# Changing a minibinder against an ArdA-like antirestriction protein

The target is an ArdA-like antirestriction protein from Immanueltrevirus, possibly a single domain of it.

Target sequence: MELFWKNADTHDYNDGGGLDLSDVWAEPTVYDADDLFVAVVHHIALWALEKDYSMDRIVGFTLDHDGDEVEISSTAGDWTWLKEVCEVVVYDESDGSIPICAVLGSIKDTLWSQFNFDSIKDLEDTYSQEWSGDYQDFAKDQMENSGEDLPEHLEYYFNYQDYGEHLIESDYTIIEFANEEFLFYNS

Starting binder: MSKKEKRRELFKDFLDLMDSFVEEYQALKRMLEEGDGENSEELKEMIEEIEEKMDEAKEEFKRKLRQ

Folding the sequences together gives this model.
């Protein structure tokens, strides 16, 4: 996962910088997200020194995962989001329980810098599953998991498609990232 | 003030401190480049002090986070 940024005067990544966050995570002094945050800030400071540029003039932070981008912030001097980015990277590197694309999709949908995402734990509490788009199968799985059994003769008349559409529309939010879809419970 | 809000302030203070060190370093580097060499050893020593202060600030910030 790579972090990119721009020069505030040009708004062009060719005049900006980049940092491979997996490489920073691999550094011997980095053990958690707080360590990663400090290391990332230090690397960006060293970039600013090399370019003869002030850190508060950096804009347009973008997170890239395998070619799919999440724009994080376009406001110069606003770095309040960086700690949460570090938590996302640590989560990805530790093989967390929800797919990283579901995390990135949720953040992209809510605009990272506008919402105070406190931790990925809030996302884990609301994550349900990958979404195939098949409402009938979803409805059948939900009924099986709840222990509800339809008699065989009534099953022929039950509209699983309508029930699945109702469940999704009322209780879930669909999040998309990198041509994948995910279900989160409405909170 | 919540614990989370206090931590966010610490992170912002660290960013501001690092930015101030970058600005001072750049000012000294320009002085070294524009000079005729008369003060070059003093300016190099001052630049090294800033690099050391950046490393110290990083370690002190880690300690503050862990109490």
């Amino acid at each position: 996962m790579e972090l990119f940024w721009k020069n505030a005067d040009t708004h062009d990544y060719n005049d900006g910088g980049g940092l491979d966050l997996s490489d920073v995570w691999a550094e011997p002094t980095v053990y958690d997200a707080d360590d990663l945050f400090v290391a990332v800030v230090h690397h960006i400071a060293l970039w600013a020194l090399e370019k003869d540029y002030s850190m508060d003039r950096i804009v347009g932070f973008t997170l890239d995962h395998d070619g799919d981008e999440v724009e994080i912030s376009s406001t110069a001097g606003d770095w309040t989001w960086l700690k949460e980015v570090c938590e996302v990277v640590v989560y990805d590197e530790s093989d967390g329980s929800i797919p990283i694309c579901a995390v990135l999709g949720s953040i992209k949908d809510t605009l990272w810098s506008q919402f105070n995402f406190d931790s990925i734990k809030d996302l884990e509490d609301t994550y349900s599953q990958e979404w195939s788009g098949d409402y009938q199968d979803f409805a059948k799985d939900q009924m099986e998991n709840s222990g509800e059994d339809l008699p065989e003769h009534l099953e022929y008349y039950f509209n699983y498609q309508d029930y699945g559409e109702h469940l999704i529309e009322s209780d879930y939010t669909i999040i998309e990232f990198a041509n994948e879809e995910f279900l989160f419970y409405n909170s | 003030m919540s614990k989370k809000e206090k931590r966010r302030e610490l992170f912002k203070d660290f960013l501001d401190l690092m930015d101030s060190f970058v600005e001072e370093y750049q000012a000294l580097k320009r002085m070294l480049e524009e000079g005729d060499g008369e003060n070059s050893e003093e300016l190099k020593e001052m630049i090294e002090e800033i690099e050391e202060k950046m490393d110290e600030a990083k370690e002190e910030f880690k300690r503050k986070l862990r109490q």

All structures and outcomes here come from computation, and none from measured binding.

## R7L

The starting binder was the first template, the best design so far against which a change was judged. In its first helix, R7 formed a salt bridge with target D34 and lay near the like charge of target K83. With leucine there, the design ranked worse and could not be placed reliably on the target. Leucine cannot pair with aspartate, so the lost salt bridge may have mattered.

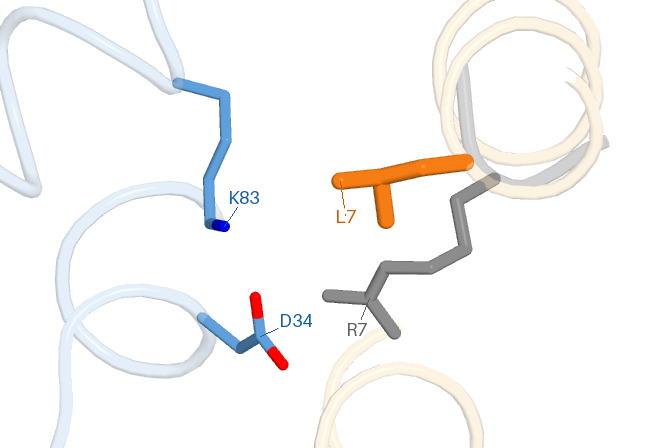
R7L overlaid on the earlier pose near target D34 and K83, with the old side chain gray, the new one orange and target residues blue. In every panel, a dashed line is a polar contact in that particular model; the text counts only contacts that most of the models share.

## F14N and M18F

Binder F14 rested against target V38 and V41, and binder M18 against target V41 and H42. Changing them to asparagine and phenylalanine weakened predicted binding and left the pose uncertain. A polar amide probably suits valines poorly, and a rigid ring may not fit where methionine did, but the effects could not be separated.

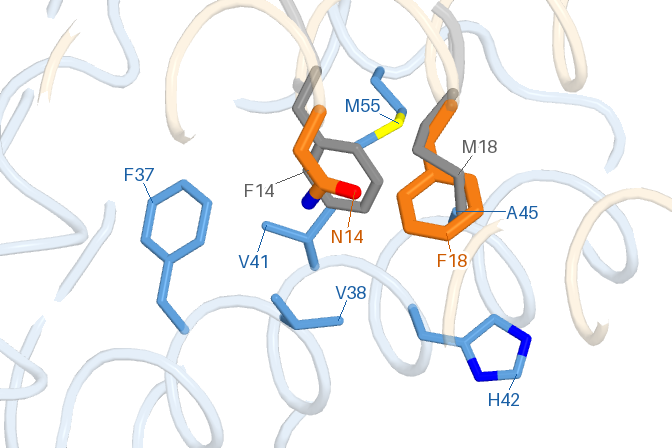
F14N and M18F with target V38, V41 and H42.

## D19E

Binder D19 hydrogen-bonded to target S54 and the backbone of M55, and touched M55 while sitting near the negative D56. Lengthening it to glutamate left the ranking about the same, so the template was kept. E19 retained only the packing on target M55, suggesting that those hydrogen bonds contributed little overall.

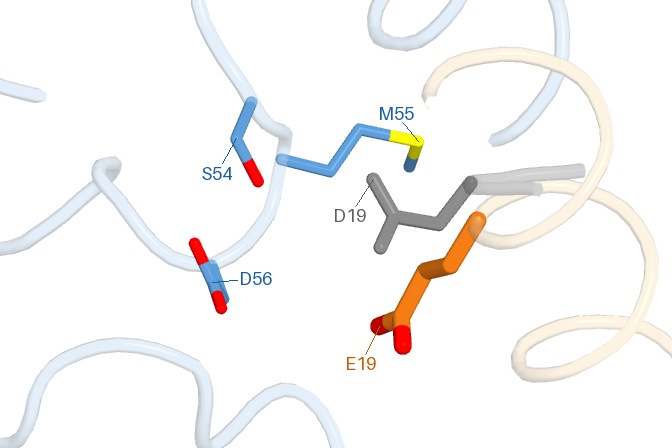
D19E beside target S54, M55 and D56.

## K4R and K58F

Binder K4 paired with target D118, while K58, in the second helix, lay against target V38. The design with arginine at 4 and phenylalanine at 58 was predicted to bind worse. No dependable pose emerged. K4R preserved the charge, making K58F the more drastic change chemically, but either could have been responsible.

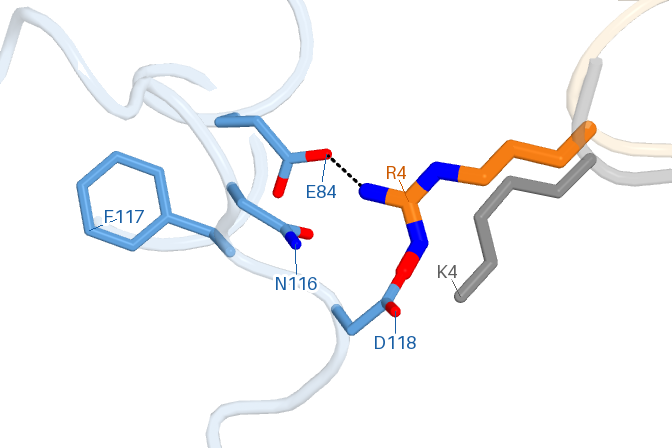
K4R near target E84, N116 and D118.

## R66H

Binder R66 made salt bridges with target D32 and D35. Histidine made little difference to predicted binding and was not adopted. H66 hydrogen-bonded to target D35, while binder K4 gained a hydrogen bond to target N116 and binder R8 a salt bridge with target E84. These gains may have offset the lost charge pairing.

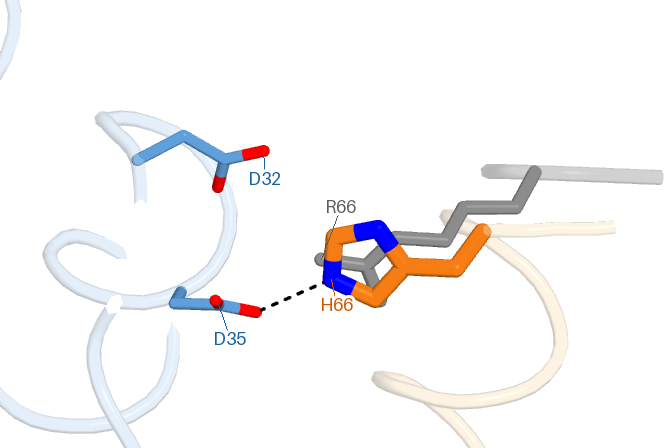
R66H with target D32 and D35.

## L65W

Binder L65 leaned on target D34. With tryptophan in its place, the design ranked worse. Its placement was too uncertain to show new contacts, though the large ring may have crowded this spot.

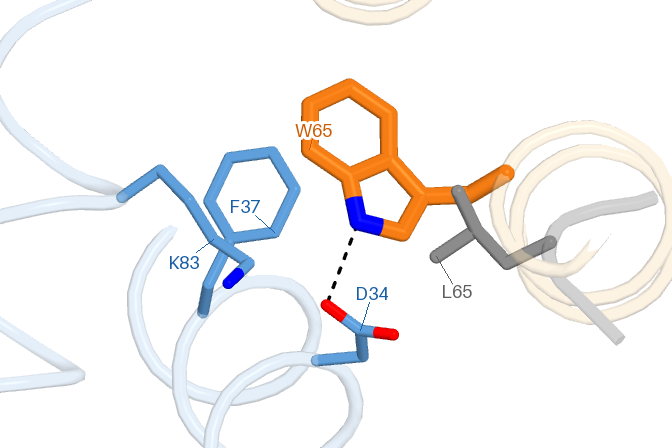
L65W near target D34, F37 and K83.

## M18L

Here binder M18, the neighbor of target V41 and H42, alone became leucine. Predicted binding was weaker, and the model found no convincing pose. Leucine and the earlier phenylalanine are both hydrophobic, so methionine's slim, flexible shape may be what suited this site.

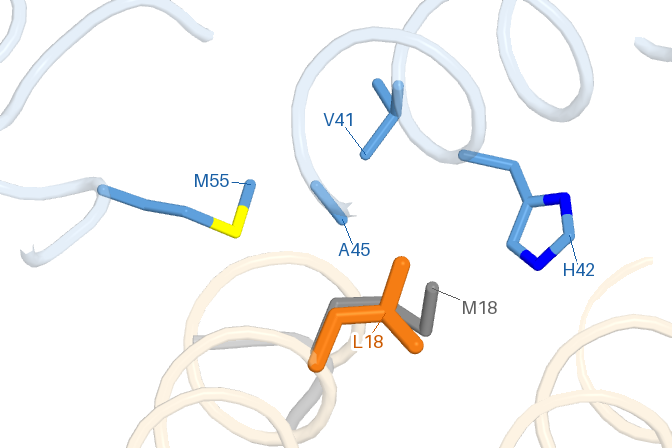
M18L among target V41, H42, A45 and M55.

## V22M and R30K

Binder V22 nestled among target A45, A48, L49 and M55, whereas binder R30 only grazed target D52. With methionine at 22 and lysine at 30, the design was predicted to bind worse and lacked a trustworthy pose. Methionine may have overfilled the space around valine, although it was not tested alone.

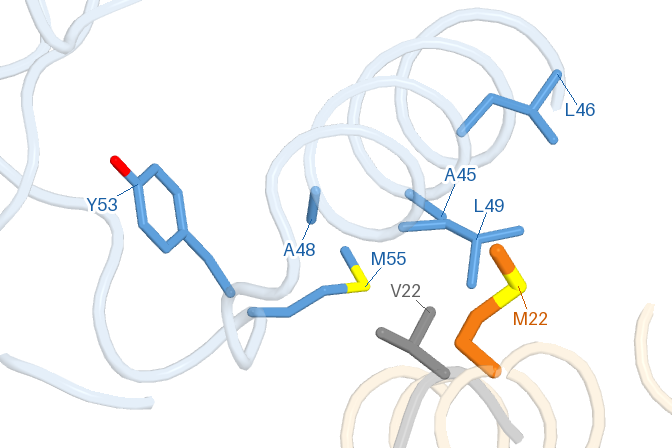
V22M with target A45, A48, L49 and M55.

## F11R

Binder F11 lay against target F37 and K83. Replacing it with arginine made predicted binding far stronger, and this design became the template.

R11 touched the same residues, despite bringing a positive charge near target K83. Binder F14 now also reached target F37, and binder K62 formed a salt bridge with target D35. Arginine's long stem can pack against a ring while its tip complements an acidic target, which may have helped. The local contacts did not explain so large a gain.

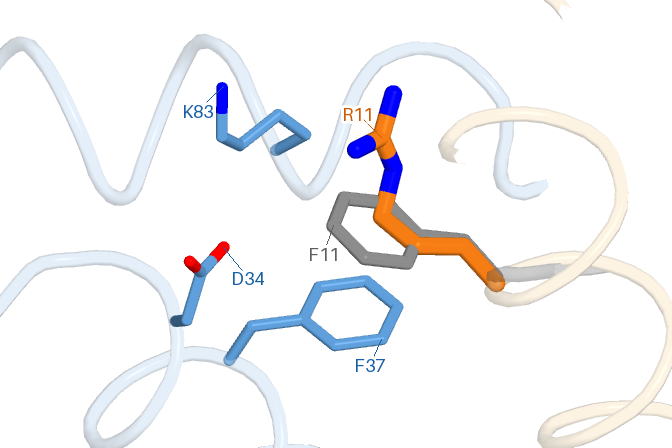
F11R beside target D34, F37 and K83.

## E23K and K62W

Binder E23 sat near the like charge of target D56, and binder K62 touched target V38 and paired with D35. Changing them to lysine and tryptophan gave a design that ranked worse than the F11R template.

K23 made a salt bridge with target D56, and W62 hydrogen-bonded to target D35. However, position 62 no longer touched target V38, binder F61 left target F37, and binder R66 lost its salt bridges. The bulky tryptophan may have disturbed the second helix, outweighing any benefit from K23.

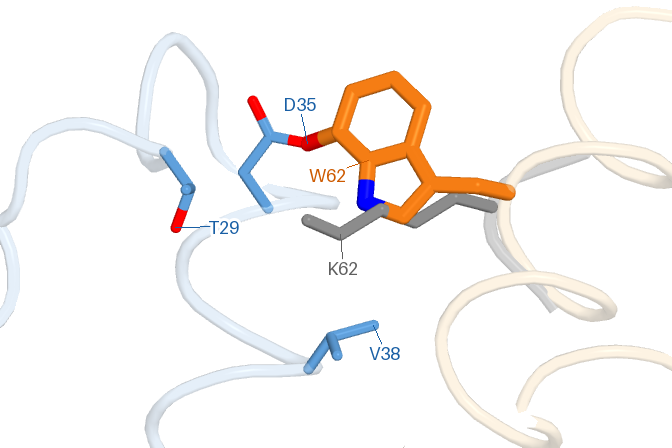
K62W near target T29, D35 and V38.

## L15A and Y25F

Binder L15 packed against target F37, V41 and W79, and binder Y25 against target L49. With alanine at 15 and phenylalanine at 25, predicted binding was much weaker.

F25 still met target L49, but A15 reached only target W79. Binder K62 also lost packing on target D35 and V38, and binder R66 its salt bridge with target D32. A gap left in the hydrophobic contact at 15 was the likelier cause, though the changes were not separated.

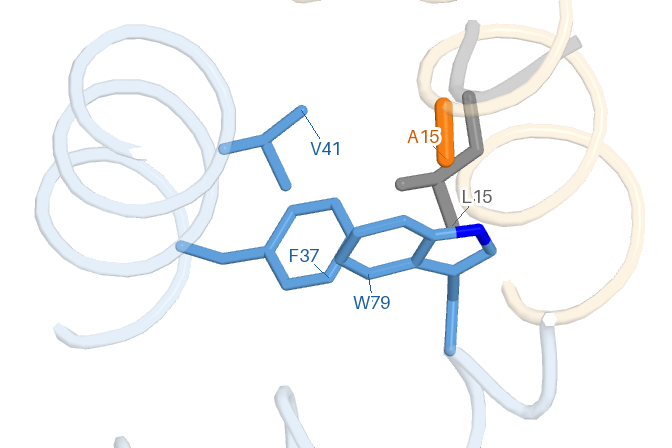
L15A with target F37, V41 and W79.

## Q26A and R30V

In the template, binder Q26 hydrogen-bonded to the backbone of target A48 and Y53 and touched L49, D52 and Y53. Binder R30 brushed target D52. The design with alanine at 26 and valine at 30 ranked worse.

A26 scarcely reached target L49, and V30 made no lasting contact. Binder R8 gained interactions with target D78 and T80, which apparently did not make up for what was lost, including the backbone hydrogen bonds.

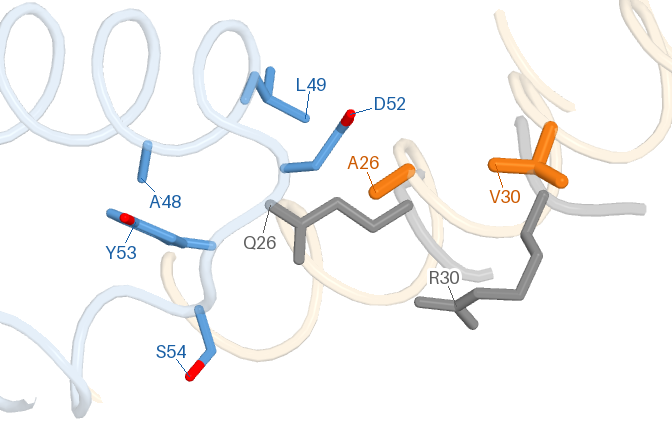
Q26A and R30V near target A48, L49, D52 and Y53.

## Q26Y

Next, binder Q26 alone, with its bonds to the backbone of target A48 and Y53, became tyrosine. This design was predicted to bind worse. Y26 rested on target D52 without those bonds. Binder K29 gained a salt bridge with target D52, while binder R66 lost its own with target D32. The backbone here seemed to suit an amide better than a bulky ring.

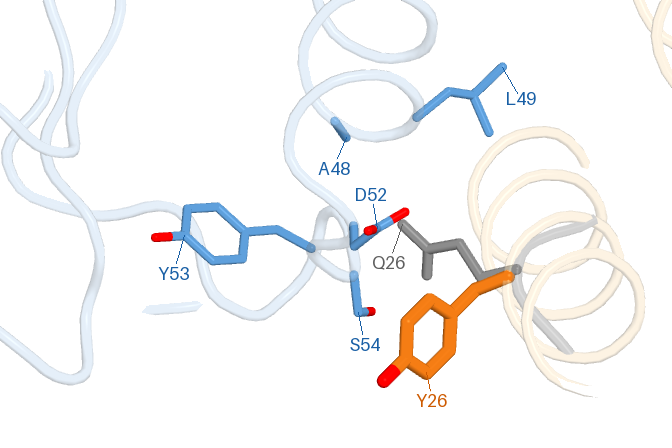
Q26Y beside target A48, D52 and Y53.

## K62I

Binder K62, which touched target V38 and paired with D35, was changed to isoleucine. The design ranked better and became the template, carrying F11R and K62I. I62 gave up the salt bridge and packed against target D34 and V38. A compact hydrophobic side chain probably fitted against the valine better than flexible lysine or large tryptophan.

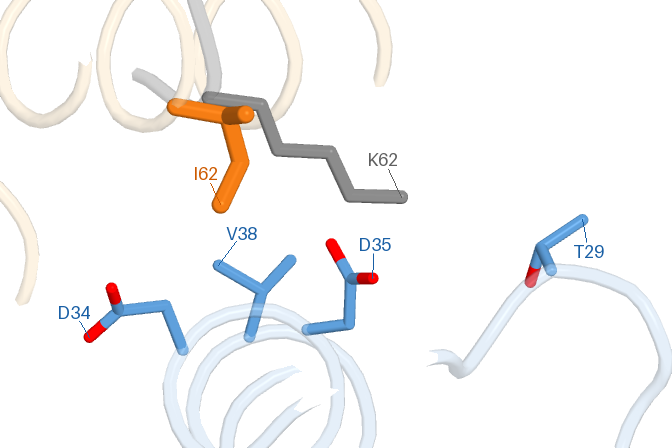
K62I with target D34, D35 and V38.

## V22T and R66E

Binder V22 contacted target A45, L49 and M55, and binder R66 paired with target D32 and D35. With threonine at 22 and glutamate at 66, the design was predicted to bind far worse.

T22 lost contact with target A45, and E66 had no stable partner. Threonine put a hydroxyl into a hydrophobic patch, while glutamate, unlike the tolerated histidine, brought a negative charge toward aspartates. Either or both could explain the drop.

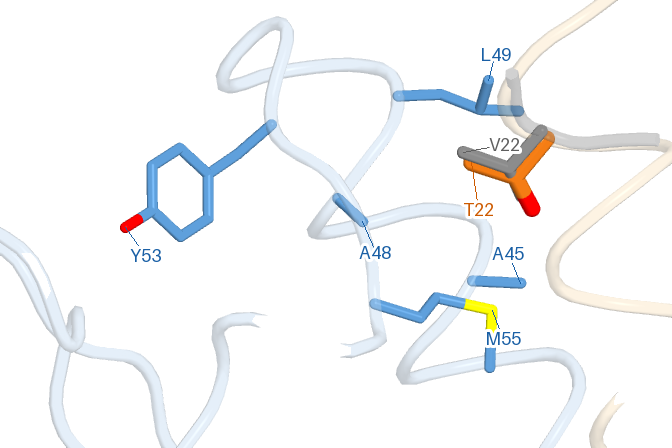
V22T among target A45, L49 and M55.

## D19F and Q26N

Binder D19 touched target M55 and bonded to its backbone, close to the negative D56. Binder Q26 bonded to the backbone of target A48 and Y53 and touched L49 and D52. Phenylalanine at 19 with asparagine at 26 strengthened predicted binding, and both were kept.

F19 packed against target M55, D56 and W79, while N26 preserved the bond to the target Y53 backbone. The pose shifted: binder R7 gained a salt bridge with target D32, and binder R11 one with target D34. Binder M18 traded target H42 for A45, and binder F14 and L15 left target F37. Replacing a repelled charge with a ring, while keeping an amide at 26, plausibly helped, but neither change could be credited alone.

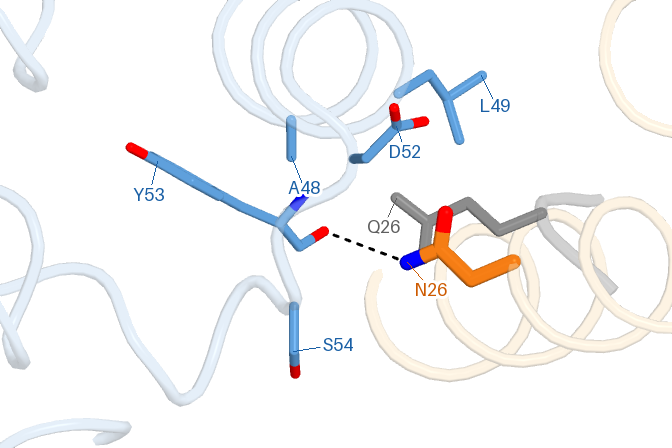
Q26N near target A48, D52 and Y53.

## The final design

The best design combined F11R, D19F, Q26N and K62I. It ranked far better than the start, and its interface was predicted with confidence.

Final binder: MSKKEKRRELRKDFLDLMFSFVEEYNALKRMLEEGDGENSEELKEMIEEIEEKMDEAKEEFIRKLRQ

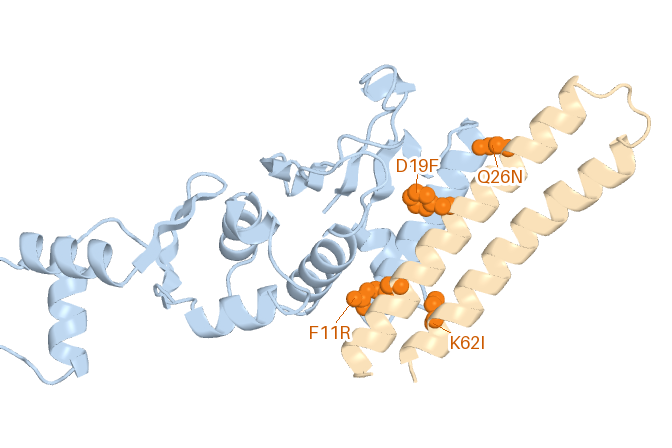
The final complex, with the target pale blue, the binder pale orange and side chains that differ from the start as orange spheres.

## What this target wants from a binder

The predictions favor a hydrophobic stripe along the first helix, with binder F14, L15, M18, F19 and V22 covering target V38, V41, A45, L49, M55 and W79. Shape appears to matter, with methionine preferred at 18 and, less certainly, valine at 22. On the second helix, they favor moderately sized hydrophobic residues, with binder I62 against target V38 and L65 against target D34.

Around that stripe, they favor positive side chains facing target D32, D34 and D35, especially arginine at binder 7 and 11, with arginine or histidine at 66. At binder 26, they favor an amide that reaches the backbone of target Y53.

They disfavor bulky rings at binder 26 and 65. Evidence from paired changes also argues against tryptophan at 62, small or polar residues within the stripe, and a negative charge at 66.